Side-chain replacements in a minibinder against a Legionella methyltransferase

Target, a SAM-dependent methyltransferase from Legionella, or possibly one domain of it: MNINAEFFEMMYQNNPDPWRFASNAYELNRYEKICDIVRNQRPHYIFEAGCSIGILTEKLAQIAQFVEAIDISHTAATIAQKRCHALANVKIQCDSLSNYVANPNTDLFILSEIGYYFYPEEWENIIKKILISKTSSFHLLASHWLGTSSDHILSADEVHSIICSLNVFQLKRSVRTKDFRLDYWEKNND

Starting binder, a helical protein of 84 residues: MKKEKRQKENAKKMFLNFLEDYMNDELVQLVKELLKKGDKEGLEEIEKAFIEAFKELYKEEAKWLTEEDLKEVWEEYVKEVAKN

Here is the predicted structure of the unmutated complex.
């Protein structure tokens, strides 16, 4: 069964921080690894899919010139907008990754904790849409929890393997802890 | 041709990063001691354990690497460990 906007919206309406993202040691450790990579590469324009309540988004805004973020939950996106309201370089919208077209100037795509909700063909098509939309070089970062959940269609490893299977990305960094897998790729447009 | 080379290079880097992530300080010290003693059998036991773990965790990516490829990455890692 595929997870949709209605499921996430209900979760956030019942509990504005249902996962305790602000205080969760798992998320803080993962965010630190993401930010270390982003800081070293110094991207100009970041697109973040699945921004939730904006904790990572706020951190990314301290590093990049521009951050564009989406979440499928209206409640989560509203909380993220409130969190980031003082940050002139952040744009947050409620939208689905399947339908969204990121700014063509995006040089780093962050796909975090989102890929395992898609069927394999949907996930592959999302990555292909990014590839088709980009004529300049860019980077892709994916980070996914390694645990098992009944609402996950794909495992984290399956999500990342679909990206690898397209065979158009050069791996720059792979991180694995007991809790998550993070891969960071470069797409050179020759 | 470039695509086959890219898959192999990516998988090699993934295995190297896996070693860097999972080799704790205690194992690093053990590898250094085995190198100092010239204990090839002990080093080979650790190598095989990590290769087996990588193959199990990264099933799809590991398909691009031969046993020689995996050993080459292991030896490169051990060489870096030996440098201090």
């Amino acid at each position: 069964m595929n997870i949709n906007a209605e499921f996430f919206e209900m979760m956030y309406q019942n509990n504005p921080d249902p996962w305790r993202f602000a205080s969760n040691a798992y998320e803080l450790n993962r965010y630190e690894k993401i930010c270390d990579i982003v800081r070293n590469q110094r991207p100009h324009y970041i697109f973040e899919a699945g921004c939730s309540i904006g904790i990572l988004t706020e951190k990314l805004a301290q590093i990049a010139q521009f951050v564009e973020a989406i979440d499928i939950s209206h409640t989560a996106a509203t909380i993220a907008q409130k969190r980031c309201h003082a940050l002139a370089n952040v744009k947050i919208q409620c939208d689905s990754l399947s339908n969204y077209v990121a700014n063509p100037n995006t040089d780093l795509f962050i796909l975090s904790e989102i890929g395992y909700y898609f069927y394999p063909e949907e996930w592959e098509n999302i990555i292909k849409k990014i590839l088709i939309s980009k004529t300049s070089s860019f980077h892709l970062l994916a980070s996914h929890w390694l645990g098992t959940s009944s609402d996950h269609i794909l495992s984290a490893d399956e999500v990342h393997s679909i990206i690898c299977s397209l065979n158009v990305f050069q791996l720059k960094r792979s991180v694995r802890t007991k809790d998550f897998r993070l891969d960071y790729w470069e797409k050179n447009n020759d | 041709m470039k695509k086959e080379k890219r898959q192999k290079e990516n998988a090699k880097k993934m295995f190297l990063n896996f070693l860097e992530d999972y080799m704790n300080d205690e194992l690093v010290q053990l590898v250094k001691e085995l190198l100092k003693k010239g204990d090839k059998e002990g080093l080979e036991e650790i190598e095989k354990a990590f290769i087996e773990a990588f193959k199990e965790l990264y099933k799809e990516e590991a398909k691009w690497l031969t046993e020689e490829d995996l050993k080459e990455v292991w030896e490169e890692y051990v060489k870096e460990v030996a440098k201090n």

The site spans target residues 157–185. It comprises a helix bearing Asp157, Ser161 and Cys164, a loop from Asn167 to Phe169, a strand from Gln170 to Arg176, and a second strand bearing Arg181 and Asp183. Binder helix 1 follows the loop and first strand, while binder residues 57–61 lie near Arg176, Arg181 and Ser161. All structures and binding effects described here are predicted by computation, not measured at the bench.

Each variant is compared with the template, the best design up to that point. Replacements are always in the binder, and residues numbered above 84 belong to the target.

1. If we introduce Arg6Ser+Met14Pro+Tyr22Trp, the prediction is much looser binding, with no reliable placement on the target. In the template, these helix 1 residues touch the Asn167 loop, Leu171 and Arg176, respectively. Proline cannot donate a helical hydrogen bond and may distort the helix, although the other replacements could contribute. The starting design remains the template.

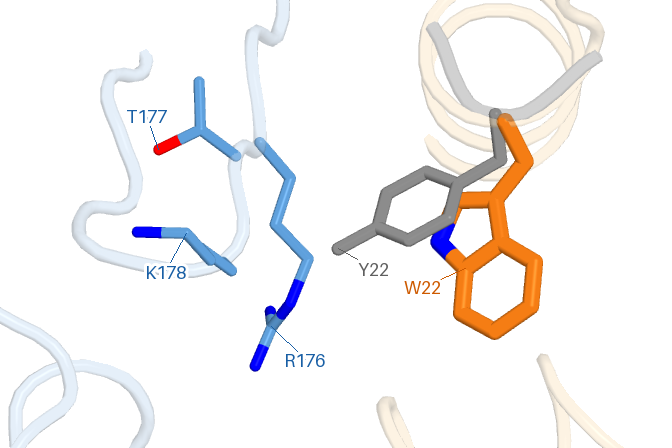
Tyr22Trp laid onto the template's pose near target Arg176 and Thr177, with the old side chain gray, the new one orange and target residues blue. Dashes in these pictures mark polar contacts in a single prediction; the discussion ignores those that don't recur across predictions.

2. The Leu43Ile+Tyr58Phe+Glu60Lys+Glu80Lys variant is predicted to bind far worse, and its position is uncertain. In the template, Leu43 and Glu80 make no lasting target contact, loop residue Tyr58 lies against Arg176 and Arg181, and Glu60 in helix 4 touches Ser161. Added positive charge might suit this arginine-bearing surface poorly, but the cause is unresolved. The variant is dropped.

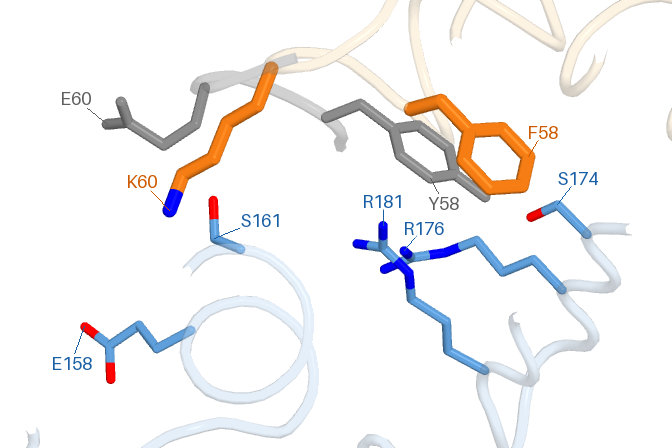
Tyr58Phe and Glu60Lys, with target Ser161, Arg176 and Arg181.

3. When Arg6Ile+Gln7Arg+Met14Tyr is put into the binder, predicted affinity rises. Met14 touches only Leu171, whereas Tyr14 also reaches Cys164, Ser174 and Asp183, and hydrogen-bonds to Arg181 and Asp183. A ring with a polar tip appears well suited to this partly nonpolar, partly charged patch, though its effect is not isolated. Ile6 and Arg7 stay against the Asn167 loop, while binder residues 3, 6 and 22 lose hydrogen bonds. This variant becomes the template.

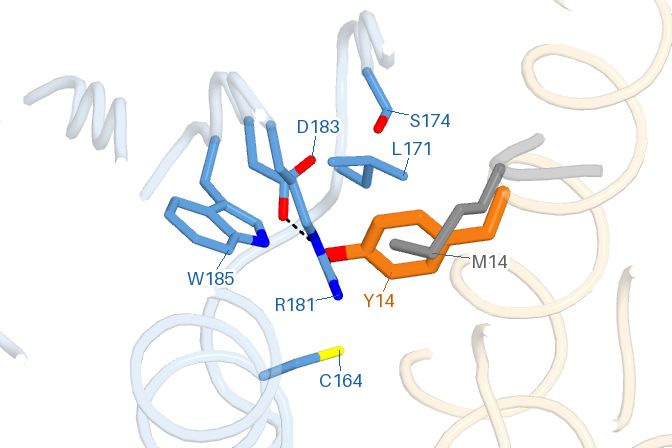
Met14Tyr, with target Cys164, Leu171, Ser174, Arg181 and Asp183.

4. With Lys13Leu+Glu47Lys+Glu60His, the binder's modelled hold tightens. Leu13 in helix 1 keeps the contact with Leu171 and adds Lys172, plausibly because a nonpolar side chain fits there better than another positive charge. His60 still touches Ser161, and residue 47 stays clear of the target. Binder Asn10 regains contact with Gln170, while Glu61 loses its hydrogen bond to Ser161. All three replacements are carried forward.

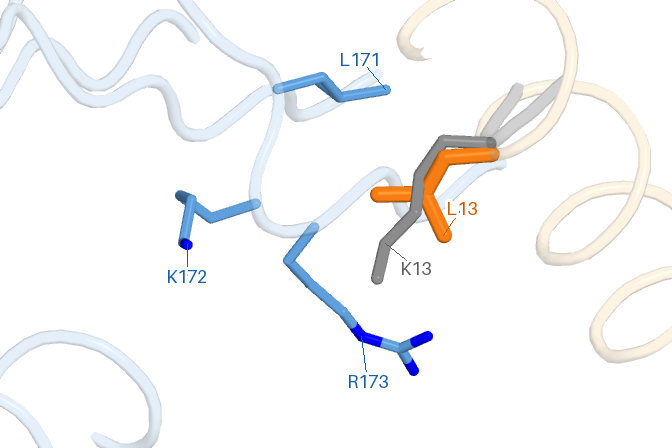
Lys13Leu, with target Leu171, Lys172 and Arg173.

5. On the computed evidence, Arg7Met+Glu9Pro+Tyr14Leu+Asp21Phe is a large loss for binding, and no dependable complex emerges. The new side chains cannot reproduce the hydrogen bonds from Glu9 to Gln170, from Tyr14 to Arg181 and Asp183, or from Asp21 to the Arg176 backbone. Proline may also disrupt helix 1. The template stands.

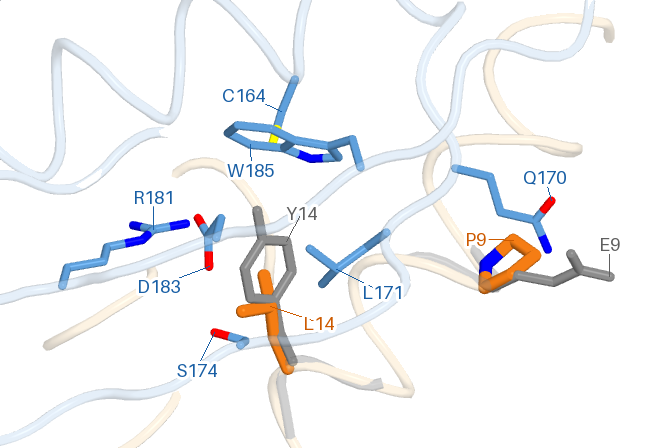
Tyr14Leu and Glu9Pro, with target Gln170, Leu171, Arg181 and Asp183.

6. What Gln29Lys+Leu57Phe+Tyr58Phe produces in the model is weaker binding. Leu57 in helix 3 only grazes Asp157 and Arg176, whereas Phe57 rests against Arg176. Phe58 keeps the tyrosine's partners, residue 29 remains off the interface, and binder Tyr22 gains a hydrogen bond to the Arg176 backbone. These contacts do not explain the decline. The variant is set aside.

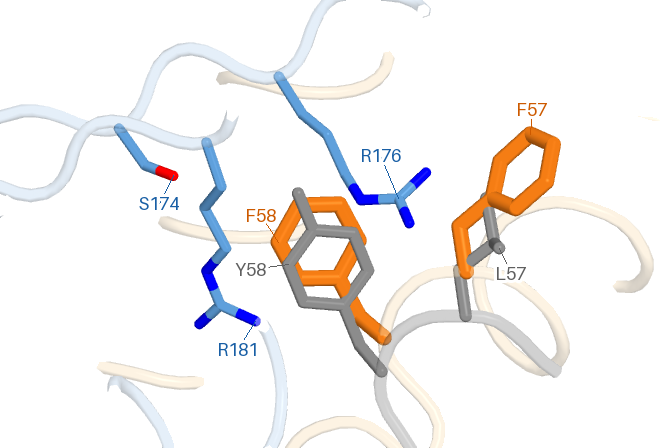
Tyr58Phe and Leu57Phe, with target Ser174, Arg176 and Arg181.

7. If we introduce Met1Ser+Tyr22Asn+Tyr58Phe+Asn84Gln, tighter binding is expected. Phe58 remains against Arg176 and Arg181, suggesting that the ring suffices without its hydroxyl. Residue 1 leaves Gln170, residue 22 leaves Arg176, and residue 84 stays away from the target. Binder Asp21 also loses its hydrogen bond to the Arg176 backbone, so these changes offer no evident reason for the gain. This is the new template.

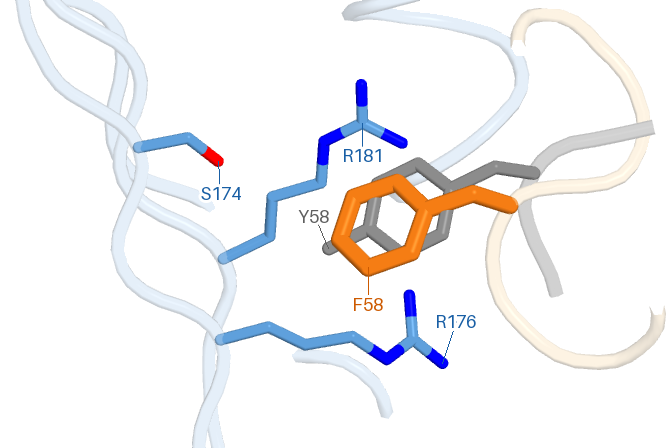
Tyr58Phe, with target Ser174, Arg176 and Arg181.

8. The Glu9Gln+Leu57Phe+Phe58Tyr variant is predicted to bind worse. Gln9 loses the glutamate's hydrogen bond to Gln170, while residues 57 and 58 keep their arginine contacts. The missing bond is one possible cause. Phe57, shared with variant 6, is another, although neither variant tests it alone. The template is retained.

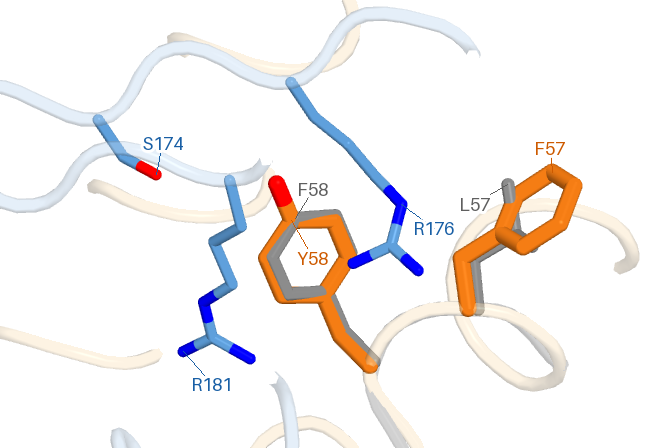
Phe58Tyr and Leu57Phe, with target Ser174, Arg176 and Arg181.

9. When Lys3Leu+Asn17Gln+Asp21Tyr enters helix 1, computed affinity falls sharply. Leu3 still touches Asn167. Gln17 keeps the hydrogen bond to the Ser174 backbone but loses the one to Arg173. Tyr21 trades a salt bridge with Arg173 for contact with target Lys33, Val175, Arg176 and Thr177. Binder Ile6 and Glu9 also lose their links to Val168 and Gln170. The broader contact apparently cannot make up for the lost polar pairings, and the variant is dropped.

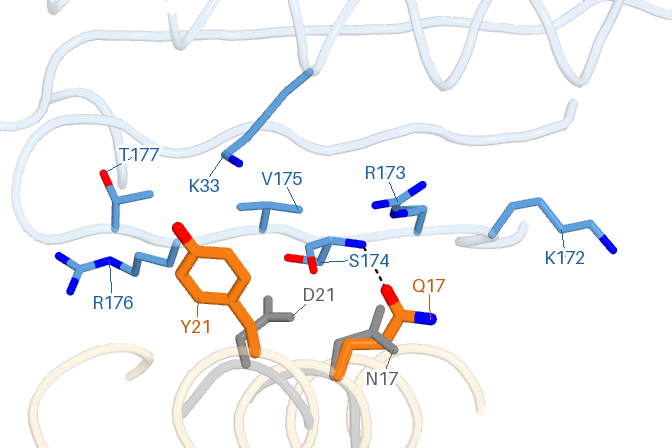
Asp21Tyr and Asn17Gln, with target Arg173, Ser174, Val175 and Arg176.

10. With Asn10Ser+Asn17His+Asp21Trp+Leu57Arg, the predicted hold loosens greatly, leaving the binding mode undetermined. In the template, Asn10 hydrogen-bonds to the backbone of Phe169 and Leu171, a span that serine is probably too short to bridge. The template's bonds to Arg173 are also at risk, and Arg57 would put positive charge beside Arg176. None of these replacements is kept.

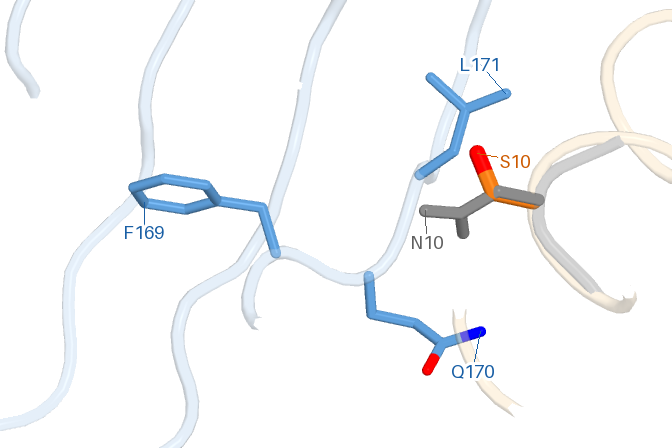
Asn10Ser laid onto the template's pose, with target Phe169, Gln170 and Leu171.

11. As modelled, Leu13Gln+Tyr14Met+Asn17Ser+His60Asp is a heavy loss for binding. Gln13 gives up Lys172, Met14 touches only Leu171, and Ser17 touches Ser174 without the asparagine's hydrogen bonds. Binder Glu9 also releases Gln170. Asp60 gains a hydrogen bond to Ser161, which seems too little to offset the thinner interface along helix 1. The template is unchanged.

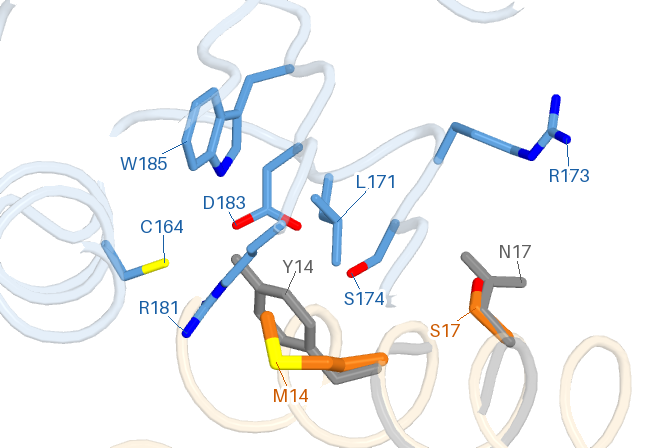
Tyr14Met and Asn17Ser, with target Leu171, Arg173, Ser174, Arg181 and Asp183.

12. What Asn17Trp+Phe58Asp+His60Leu produces is much weaker predicted binding. Trp17 spreads from Leu171 to Ser174 but lacks the asparagine's hydrogen bonds. Asp58 forms a salt bridge with Arg181, yet loses the ring contacts and approaches the like-charged Asp157. Leu60 adds contact with Asp157 and Glu158, unpromising partners for a nonpolar group. Helix 1 gains Cys164 contacts but loses others. Poor chemical matching may outweigh the added surface, and the variant is discarded.

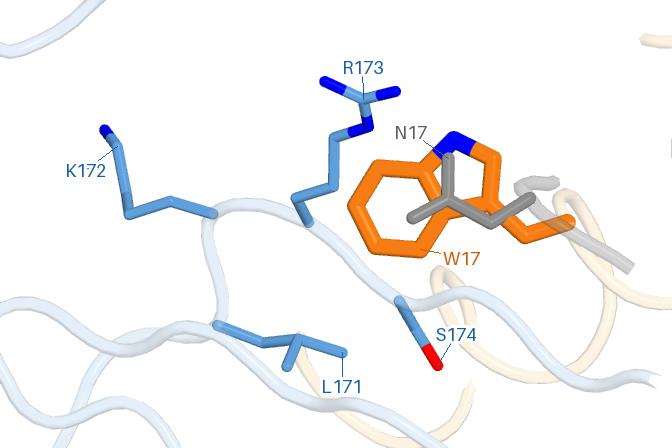
Asn17Trp, with target Leu171, Lys172, Arg173 and Ser174.

13. If we introduce Leu13Val+Asn17Glu+Phe58Glu, far looser binding is predicted, without a trustworthy bound structure. Val13 has less reach toward Leu171 and Lys172, and Glu17 lacks the amide that can donate a hydrogen bond to the Ser174 backbone. Glu58 removes the ring and might, like Asp58, approach Asp157. The template stays.

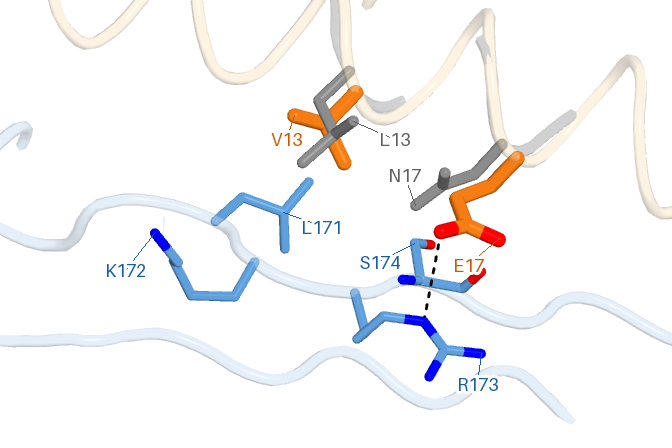
Asn17Glu and Leu13Val, with target Leu171, Lys172, Arg173 and Ser174.

14. The Lys3Tyr+Glu9Gln+Leu57Ala+Glu61Leu variant is expected to bind far worse and cannot be placed with confidence. Leu61 cannot form the template's salt bridge with Arg181, and Ala57 offers Arg176 less surface. Gln9 may again lose Gln170, while the effect of Tyr3 near Asn167 is unknown. The variant is not carried forward.

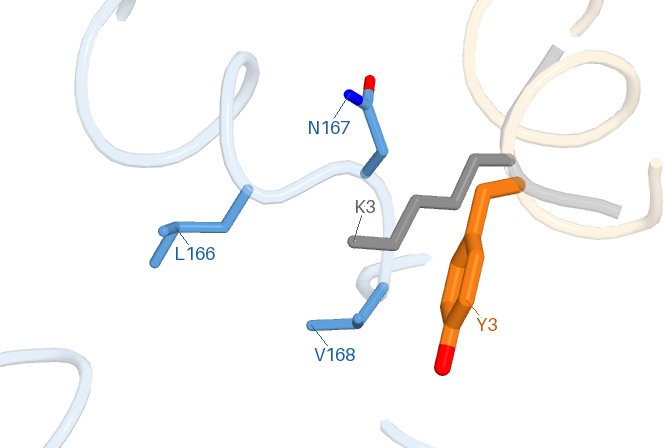
Lys3Tyr, with target Leu166, Asn167 and Val168.

15. When Arg7Glu+Tyr14Leu+Asp21Gln is put into the binder, predicted affinity drops steeply, and the model settles on no credible arrangement. Glu7 reverses the charge beside Asn167, Leu14 cannot hydrogen-bond to Arg181 or Asp183, and neutral Gln21 cannot form a salt bridge with Arg173. Any of these may contribute, and the template is kept.

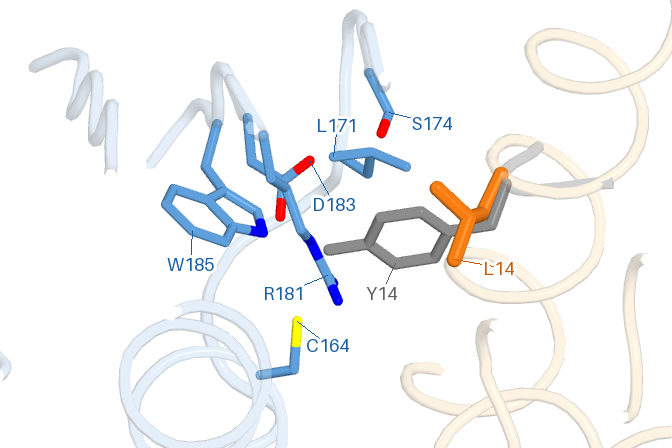
Tyr14Leu laid onto the template's pose, with target Cys164, Leu171, Arg181 and Asp183.

The best design overall is variant 7, which also carries the replacements of variants 3 and 4. It is predicted to bind far better than the starting design, with a confidently modelled interface.

Final binder: SKKEKIRKENAKLYFLNFLEDNMNDELVQLVKELLKKGDKEGLEEIKKAFIEAFKELFKHEAKWLTEEDLKEVWEEYVKEVAKQ

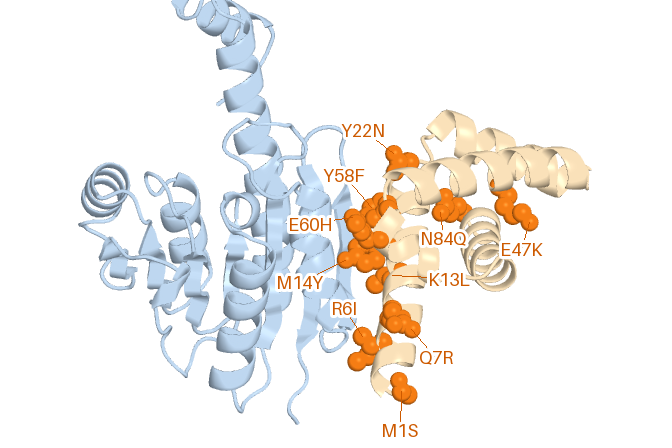
The whole final complex, with the target pale blue, the binder pale orange and side chains that differ from the start shown as orange spheres.

Because every variant combines replacements, the preferences at single positions are inferences. The predictions favor an unbroken helix 1 along the target's Gln170–Ser174 strand, with short amides at binder positions 10 and 17 to hydrogen-bond to its backbone. They favor leucine at 13 against Leu171 and Lys172, and tyrosine at 14, whose ring meets Cys164 and Leu171 while its polar tip reaches Arg181 and Asp183. Acidic residues suit position 9 beside Gln170, position 21 beside Arg173 and position 61 beside Arg181. Leucine at 57 and an aromatic ring at 58 cover Arg176 and Arg181, while Ile6 and Arg7 at the Asn167 loop and His60 at Ser161 complete the interface.

The predictions disfavor variants that place proline in helix 1, phenylalanine at 57 or an acid at 58, and those that replace Tyr14, Asn17 or Asp21. Extra bulk at the expense of well-matched hydrogen bonds and salt bridges accompanies weaker predicted binding at this site.